# Fitting a minibinder to a Chitinimonas SH3 domain-containing protein

This site, on an SH3 domain-containing protein from Chitinimonas, poses a mixed chemical problem: exposed strands offer backbone hydrogen bonds and nonpolar side chains, while neighboring loops carry both positive and negative charges.

Target: MRLALFSKGIAAGLLGLAAISATALEFRSVAEHGAVFYDTPSAQAKRLFVASKGLPVEVLVDNKDWLRVRDQSGALAWVEKKTLSAKRTVVVAQSKAEVRSAADIKASLLFTAEKAVLFDLLETGKTGWVKVRHRDGAMGYIRIEEVWGI

Starting 93-residue binder: MKKKKRLKILLPNVKKKDKNTYSSATGVIEFGDEDETAEELLEDFENLEFEDEEDYEVEDEVIDTFIDNFGKALGIPEDKVEKMKKALKKKFE

Here is the predicted structure of the unmutated complex.
Amino acid sequence: MRLALFSKGIAAGLLGLAAISATALEFRSVAEHGAVFYDTPSAQAKRLFVASKGLPVEVLVDNKDWLRVRDQSGALAWVEKKTLSAKRTVVVAQSKAEVRSAADIKASLLFTAEKAVLFDLLETGKTGWVKVRHRDGAMGYIRIEEVWGI
Amino acid sequence: MKKKKRLKILLPNVKKKDKNTYSSATGVIEFGDEDETAEELLEDFENLEFEDEEDYEVEDEVIDTFIDNFGKALGIPEDKVEKMKKALKKKFE
């Protein structure tokens, strides 16, 4: 009778693959003024910053109740999912952005916006252009390279 | 000389700089290197300096909402939250 002993010494050499969220860029915005951003996904973690309503962030990791996000500077933070909205916004990333009457560089210039000006994102379907709205109701088309949050 | 990273605040501003130019900022409060007590945070709020204060127009309702939610998230006592709001509103009078 051959006694076959199975070795139970399974090597723990299986490298855990990091879950890489290599999807298309996913953006959210701060739902209400006063969202807190943390260094780890815990309400007891070190607080990094607090942001106003509408600040765009890029979602990198979805951990159910927490999101790991990146801001326009490339800084990483954790934030509670419930403090974010799916509403899309953009922020002016250049020193100055030109907002035009149509998605065309020859269209009438309606107004300009300085760095850090926030817009609601209305439309994305035109190559190189997005349609935006300021909170005061002013609307127009802006070059994608002039904003962050897309 | 010890460098303490101060609380950095940027309030949302909807001021139209002129008829054809918007000047606005997304609001951010950046914490320093150390955790702060509610009393230390209040002191930081009272000592805030804004470089271009004349370019800011911040609605009282925005300040109230921002600081209320900030205080709730951090467990700051309501009496200190109210002092923080008052300190910020005084900067823009």
């Amino acid at each position: 009778m051959r006694l076959a002993l199975f070795s139970k010494g399974i090597a723990a050499g299986l490298l855990g693959l990091a879950a890489i969220s290599a999807t298309a860029l996913e953006f959210r915005s701060v739902a209400e003024h006063g969202a807190v951003f943390y260094d780890t996904p815990s309400a007891q973690a070190k607080r990094l910053f607090v942001a106003s309503k509408g600040l765009p962030v890029e979602v990198l990791v979805d951990n159910k109740d927490w999101l790991r996000v990146r801001d326009q500077s490339g800084a990483l933070a954790w934030v509670e999912k419930k403090t974010l909205s799916a509403k899309r916004t953009v922020v002016v990333a250049q020193s100055k952005a030109e907002v035009r009457s149509a998605a065309d560089i020859k269209a009438s210039l309606l107004f300009t916006a300085e760095k850090a000006v926030l817009f609601d994102l209305l439309e994305t379907g035109k190559t190189g252009w997005v349609k935006v709205r300021h909170r005061d109701g002013a609307m127009g088309y802006i070059r994608i390279e002039e904003v962050w949050g897309i | 000389m010890k460098k303490k990273k101060r609380l950095k605040i940027l309030l949302p501003n909807v001021k139209k700089k002129d008829k054809n130019t918007y000047s606005s900022a997304t609001g951010v409060i950046e914490f320093g290197d150390e955790d702060e007590t509610a009393e230390e945070l209040l002191e930081d709020f009272e000592n805030l300096e804004f470089e271009d204060e004349e370019d800011y127009e911040v609605e009282d309702e925005v300040i109230d909402t921002f600081i209320d939610n900030f205080g709730k998230a951090l467990g700051i006592p309501e009496d200190k939250v109210e002092k923080m709001k008052k300190a910020l509103k005084k900067k823009f009078e």

Every structure and binding effect described here is a computational prediction, not a measurement. Swaps are always in the binder, and target residues are identified as such.

## 1. S24D and F66A

Is the S24D, F66A variant predicted to bind more strongly? No, it appears weaker. F66 lies against target H33, G34, V50, A51 and S52, whereas alanine reaches only H33. D24 hydrogen-bonds to target H134 but gives up serine's backbone pairing with target V117. Either loss could matter.

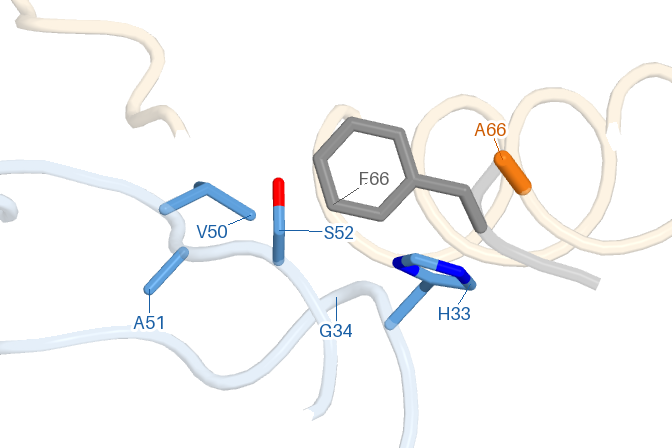
F66A beside target H33, G34, V50, A51 and S52, with the old side chain gray, the new one orange and target residues blue. Dashes in these pictures mark polar contacts in a single prediction; a bond that most other predictions lack is treated as absent in the text.

## 2. Y22N and D35Y

In what direction, if any, would Y22N with D35Y move predicted binding? Downward. Y22 nestles among target F111, A113, V117 and H134, hydrogen-bonds to target D136, and pairs its backbone with target T112 and E114. Asparagine only grazes this area, and Y35 finds no lasting contact. Losing the Y22 ring is the likelier cause.

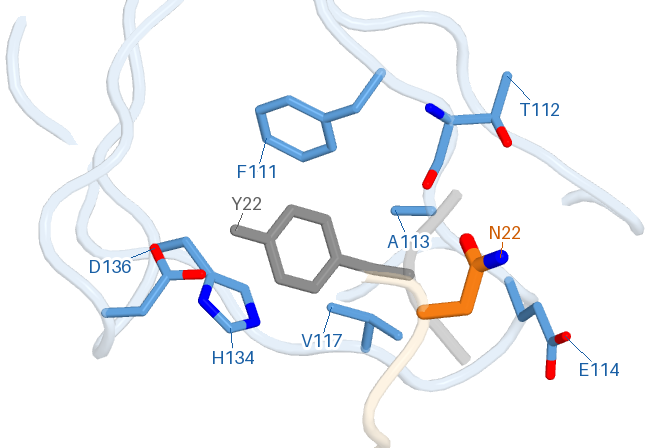
Y22N beside target F111, A113, V117, H134 and D136.

## 3. F66Y and F70N

What would you expect from F66Y with F70N? Expect much weaker binding. Both phenylalanines project from the binder's second helix onto target V50. The variant cannot be placed reliably, but adding a hydroxyl and an amide plausibly spoils a nonpolar contact.

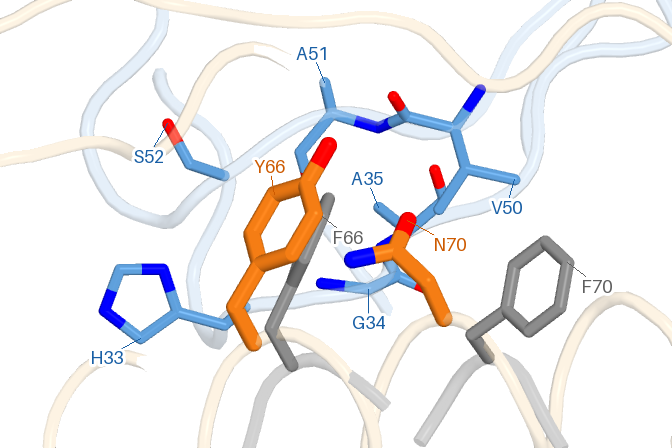
F66Y and F70N laid onto the earlier pose, near target H33, G34, V50 and S52.

## 4. F66V and L74W

Is F66V with L74W a gain-of-affinity pair? No, predicted affinity drops sharply, and the binder's position becomes uncertain. Valine may be too short to cover the target surface under F66, while tryptophan may crowd the spot where L74 meets target R47.

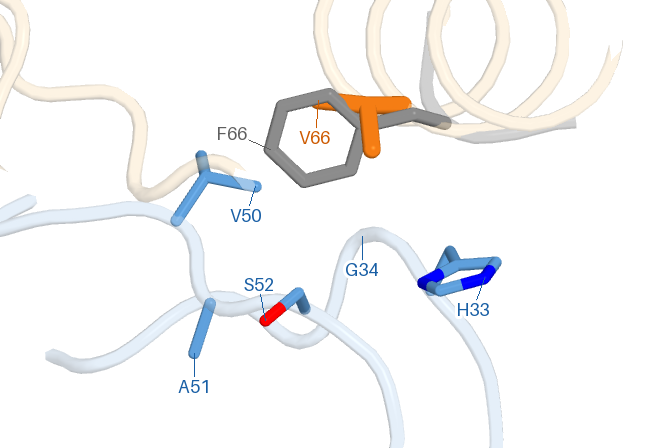
F66V beside target H33, G34, V50, A51 and S52.

## 5. E59Q and F66S

Is the E59Q, F66S variant predicted to bind more tightly? No, it appears far weaker, with no dependable bound arrangement. Glutamine lacks the charge behind E59's salt bridge to target R135, and serine puts a small polar group in place of a broad ring. Both may contribute.

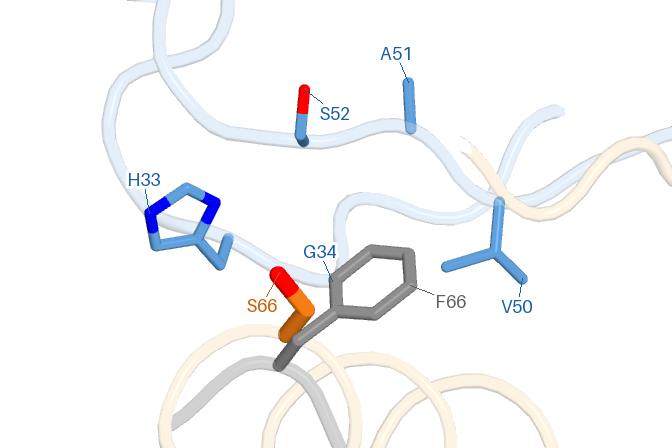
F66S laid onto the earlier pose, near target H33, G34, V50 and S52.

## 6. V62F and L74K

Which way, if any, would V62F with L74K move modelled binding? Down. V62 rests against target H33, but phenylalanine merely brushes target R135. Lysine replaces leucine's contact with target R47 by a nearby positive charge, which probably repels it. Binder P12 also loses touch with target H33 and S52.

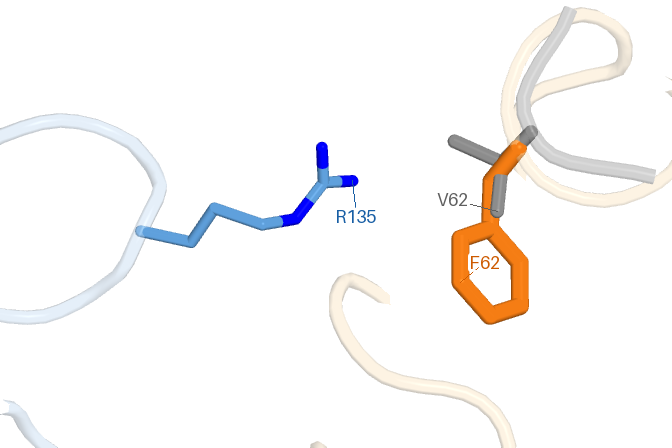
V62F near target R135, with the old binder laid onto the new pose.

## 7. E30N and F70H

What should happen with E30N and F70H? Expect a large loss of binding. No trustworthy complex emerges, so only the old contacts offer clues. E30 just skims target L48 and F49, making the more polar histidine, in place of F70 against target V50, the likelier problem.

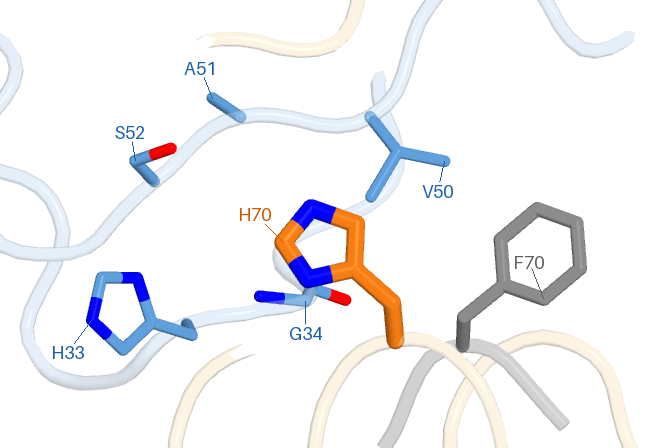
F70H near target H33, G34, V50, A51 and S52.

## 8. V14A and F66A

Do V14A and F66A raise predicted affinity? No, they lower it greatly and leave the binding geometry unresolved. Alanine trims both V14, which leans on target R135, and the F66 ring. Every variant replacing F66 fares worse, suggesting that the ring matters, although none changes it alone.

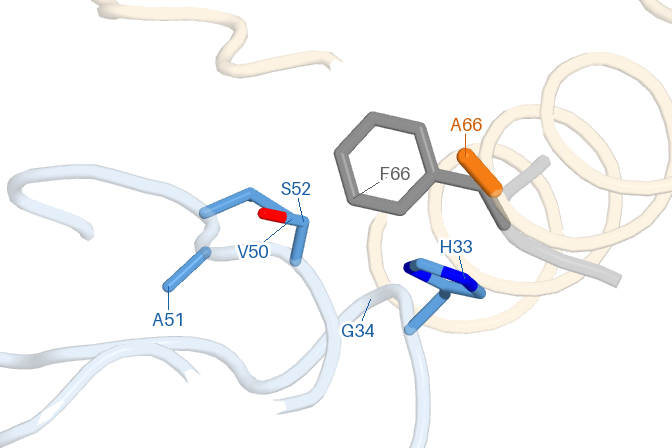
F66A beside target H33, G34, V50, A51 and S52.

## 9. N13D and D44A

Is the N13D, D44A variant predicted to bind more strongly? Yes, far more strongly, and it replaces the start as the best design so far. Loop residue N13 has no stable target partner. Aspartate sits against target V117 and L118, hydrogen-bonds to the latter's backbone, and uses its own backbone to bond with target R135.

Position 44 makes no lasting target contact either way, so D13, a strong hydrogen-bond acceptor, offers the more direct explanation, though neither swap is tested alone. The binder also shifts: L7 meets target R47, L48 and F49, while T26 leaves target L55 and L118. Both swaps carry forward.

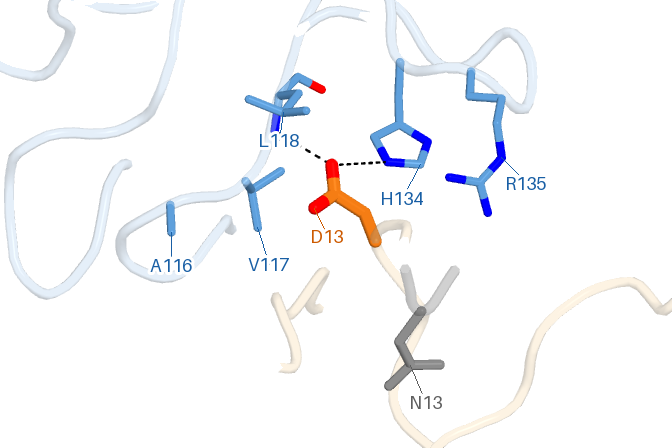
N13D beside target A116, V117, L118, H134 and R135.

## 10. S23G and S24T

In what direction, if any, would S23G with S24T move computed binding? Steeply downward. Glycine loses S23's hydrogen bond to target E114, and threonine sits more loosely on target A116 and V117 than S24 does. The binder shifts, pulling L7 off the target. Added flexibility next to added bulk may unsettle this strand.

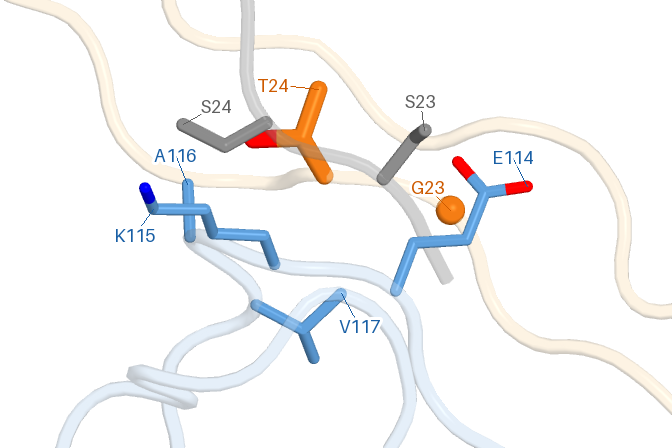
S23G and S24T beside target E114, K115, A116 and V117.

## 11. L11T and N69D

What would you expect from L11T with N69D? Expect far weaker binding. T11 loses L11's backbone hydrogen bond to target S52. N69 hydrogen-bonds to the backbone of target H33; aspartate still touches that residue but loses the bond and brings negative charge near target E32. Repulsion may compound the loss of backbone pairing at binder K8 and L10.

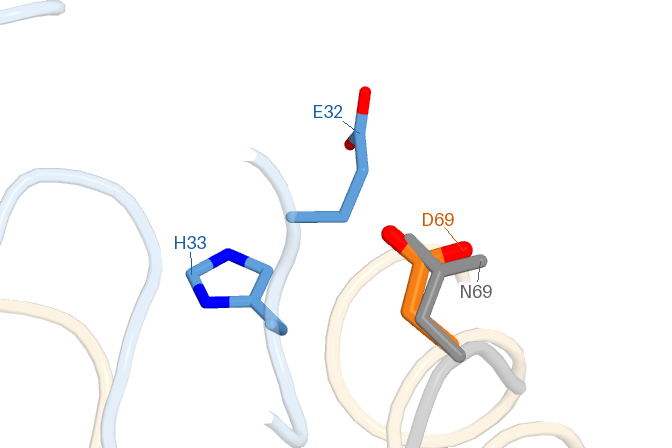
N69D near target E32 and H33, with the old binder laid onto the new pose.

## 12. I9K and E59Q

Is I9K with E59Q a gain-of-affinity pair? No, predicted affinity falls substantially. I9 covers target V50 and E59 forms a salt bridge with target R135, but neither replacement holds a target contact. Lysine probably suits the nonpolar patch poorly, and neutral glutamine cannot supply the ion pair.

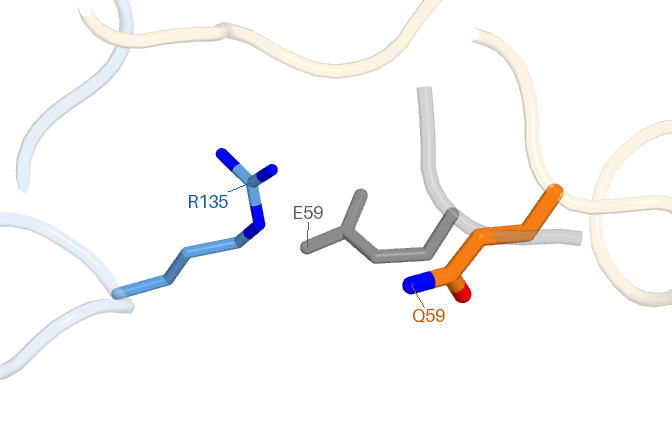
E59Q near target R135.

## 13. S23P and E59R

Is the S23P, E59R variant predicted to bind more tightly? No, it appears much weaker. Proline loses serine's hydrogen bond to target E114 and may distort the strand. Arginine reverses the charge that paired with target R135, and that bridge disappears, as does the one between binder K16 and target E114.

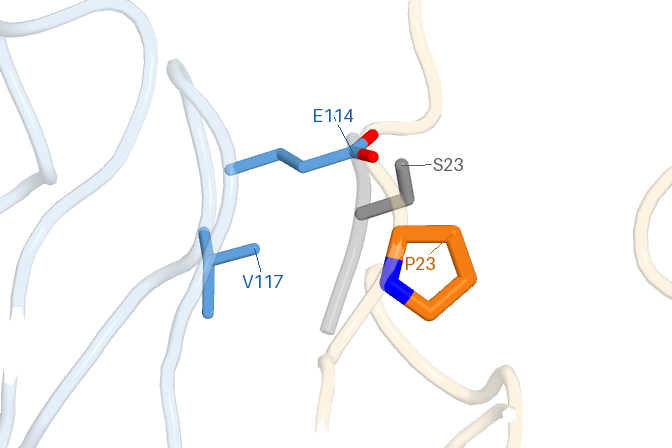
S23P beside target E114 and V117.

## 14. L10I and D13P

Which way, if any, would L10I with D13P move predicted binding? Down. Isoleucine preserves leucine's contacts with target F49 and A51, along with its backbone bonds. Proline still touches target V117 and L118 but loses D13's hydrogen bonds, suggesting that touching this surface is not enough.

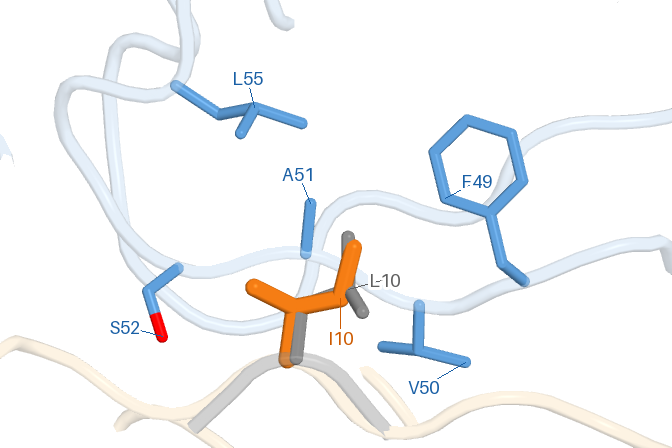
L10I beside target F49, V50, A51, S52 and L55.

## 15. T37I and F70L

What should happen with T37I and F70L? Expect stronger binding; this variant becomes the best design so far. Leucine keeps phenylalanine's nonpolar contact with target V50, while I37 grazes target R47, where threonine had no steady contact. Binder E34 takes over from E36 in bridging to target R47, and binder L10 and V62 gain contacts with target V50 and R135, respectively. These adjustments do not clearly explain the gain or single out either swap.

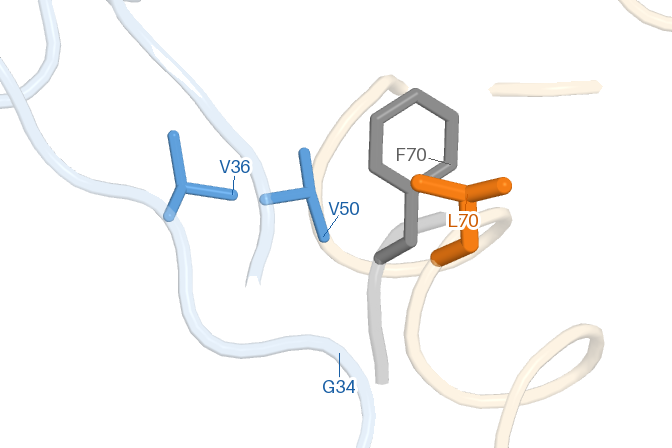
F70L beside target G34, V36 and V50.

## What this target wants from a binder

The best design overall carries N13D, T37I, D44A and F70L, and is predicted to bind far more strongly than the start.

Final binder: MKKKKRLKILLPDVKKKDKNTYSSATGVIEFGDEDEIAEELLEAFENLEFEDEEDYEVEDEVIDTFIDNLGKALGIPEDKVEKMKKALKKKFE

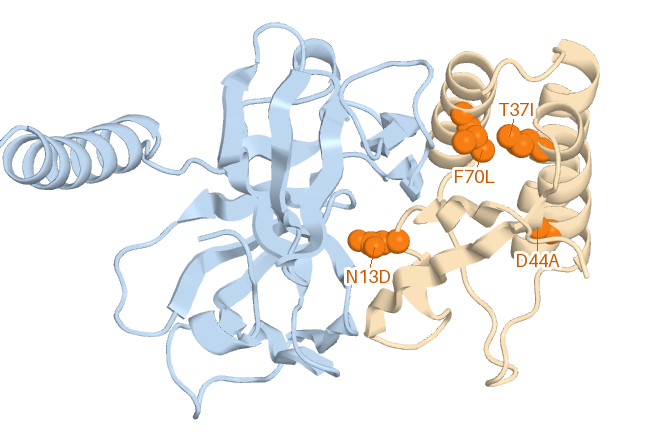
The final complex, with the target pale blue, the binder pale orange and side chains that differ from the start as orange spheres.

The predictions favor backbone pairing along two target strands: binder K8 and L10 in the region of target L48 and V50, and binder N20 and Y22 along target T112 and E114. Nonpolar side chains at binder positions 7, 9, 10 and 70 gather around target V50, with leucine sufficient at 70. Aromatic rings appear to suit positions 22 and 66, tyrosine near target F111 and D136 and phenylalanine against target H33 and G34.

Around these, the favored polar groups are D13 for hydrogen bonding near target L118 and H134, small serines at 23 and 24, and a neutral amide at 69. Binder K16, E34 and E59 complement target E114, R47 and R135, respectively.

Because the swaps come in pairs, individual roles remain inferences. The predictions nevertheless argue against shrinking the rings at binder positions 22 and 66, placing polar groups against target V50, putting like charges beside target E32, R47 or R135, and trading the hydrogen-bonding side chains for proline at binder position 13, or glycine or proline at 23.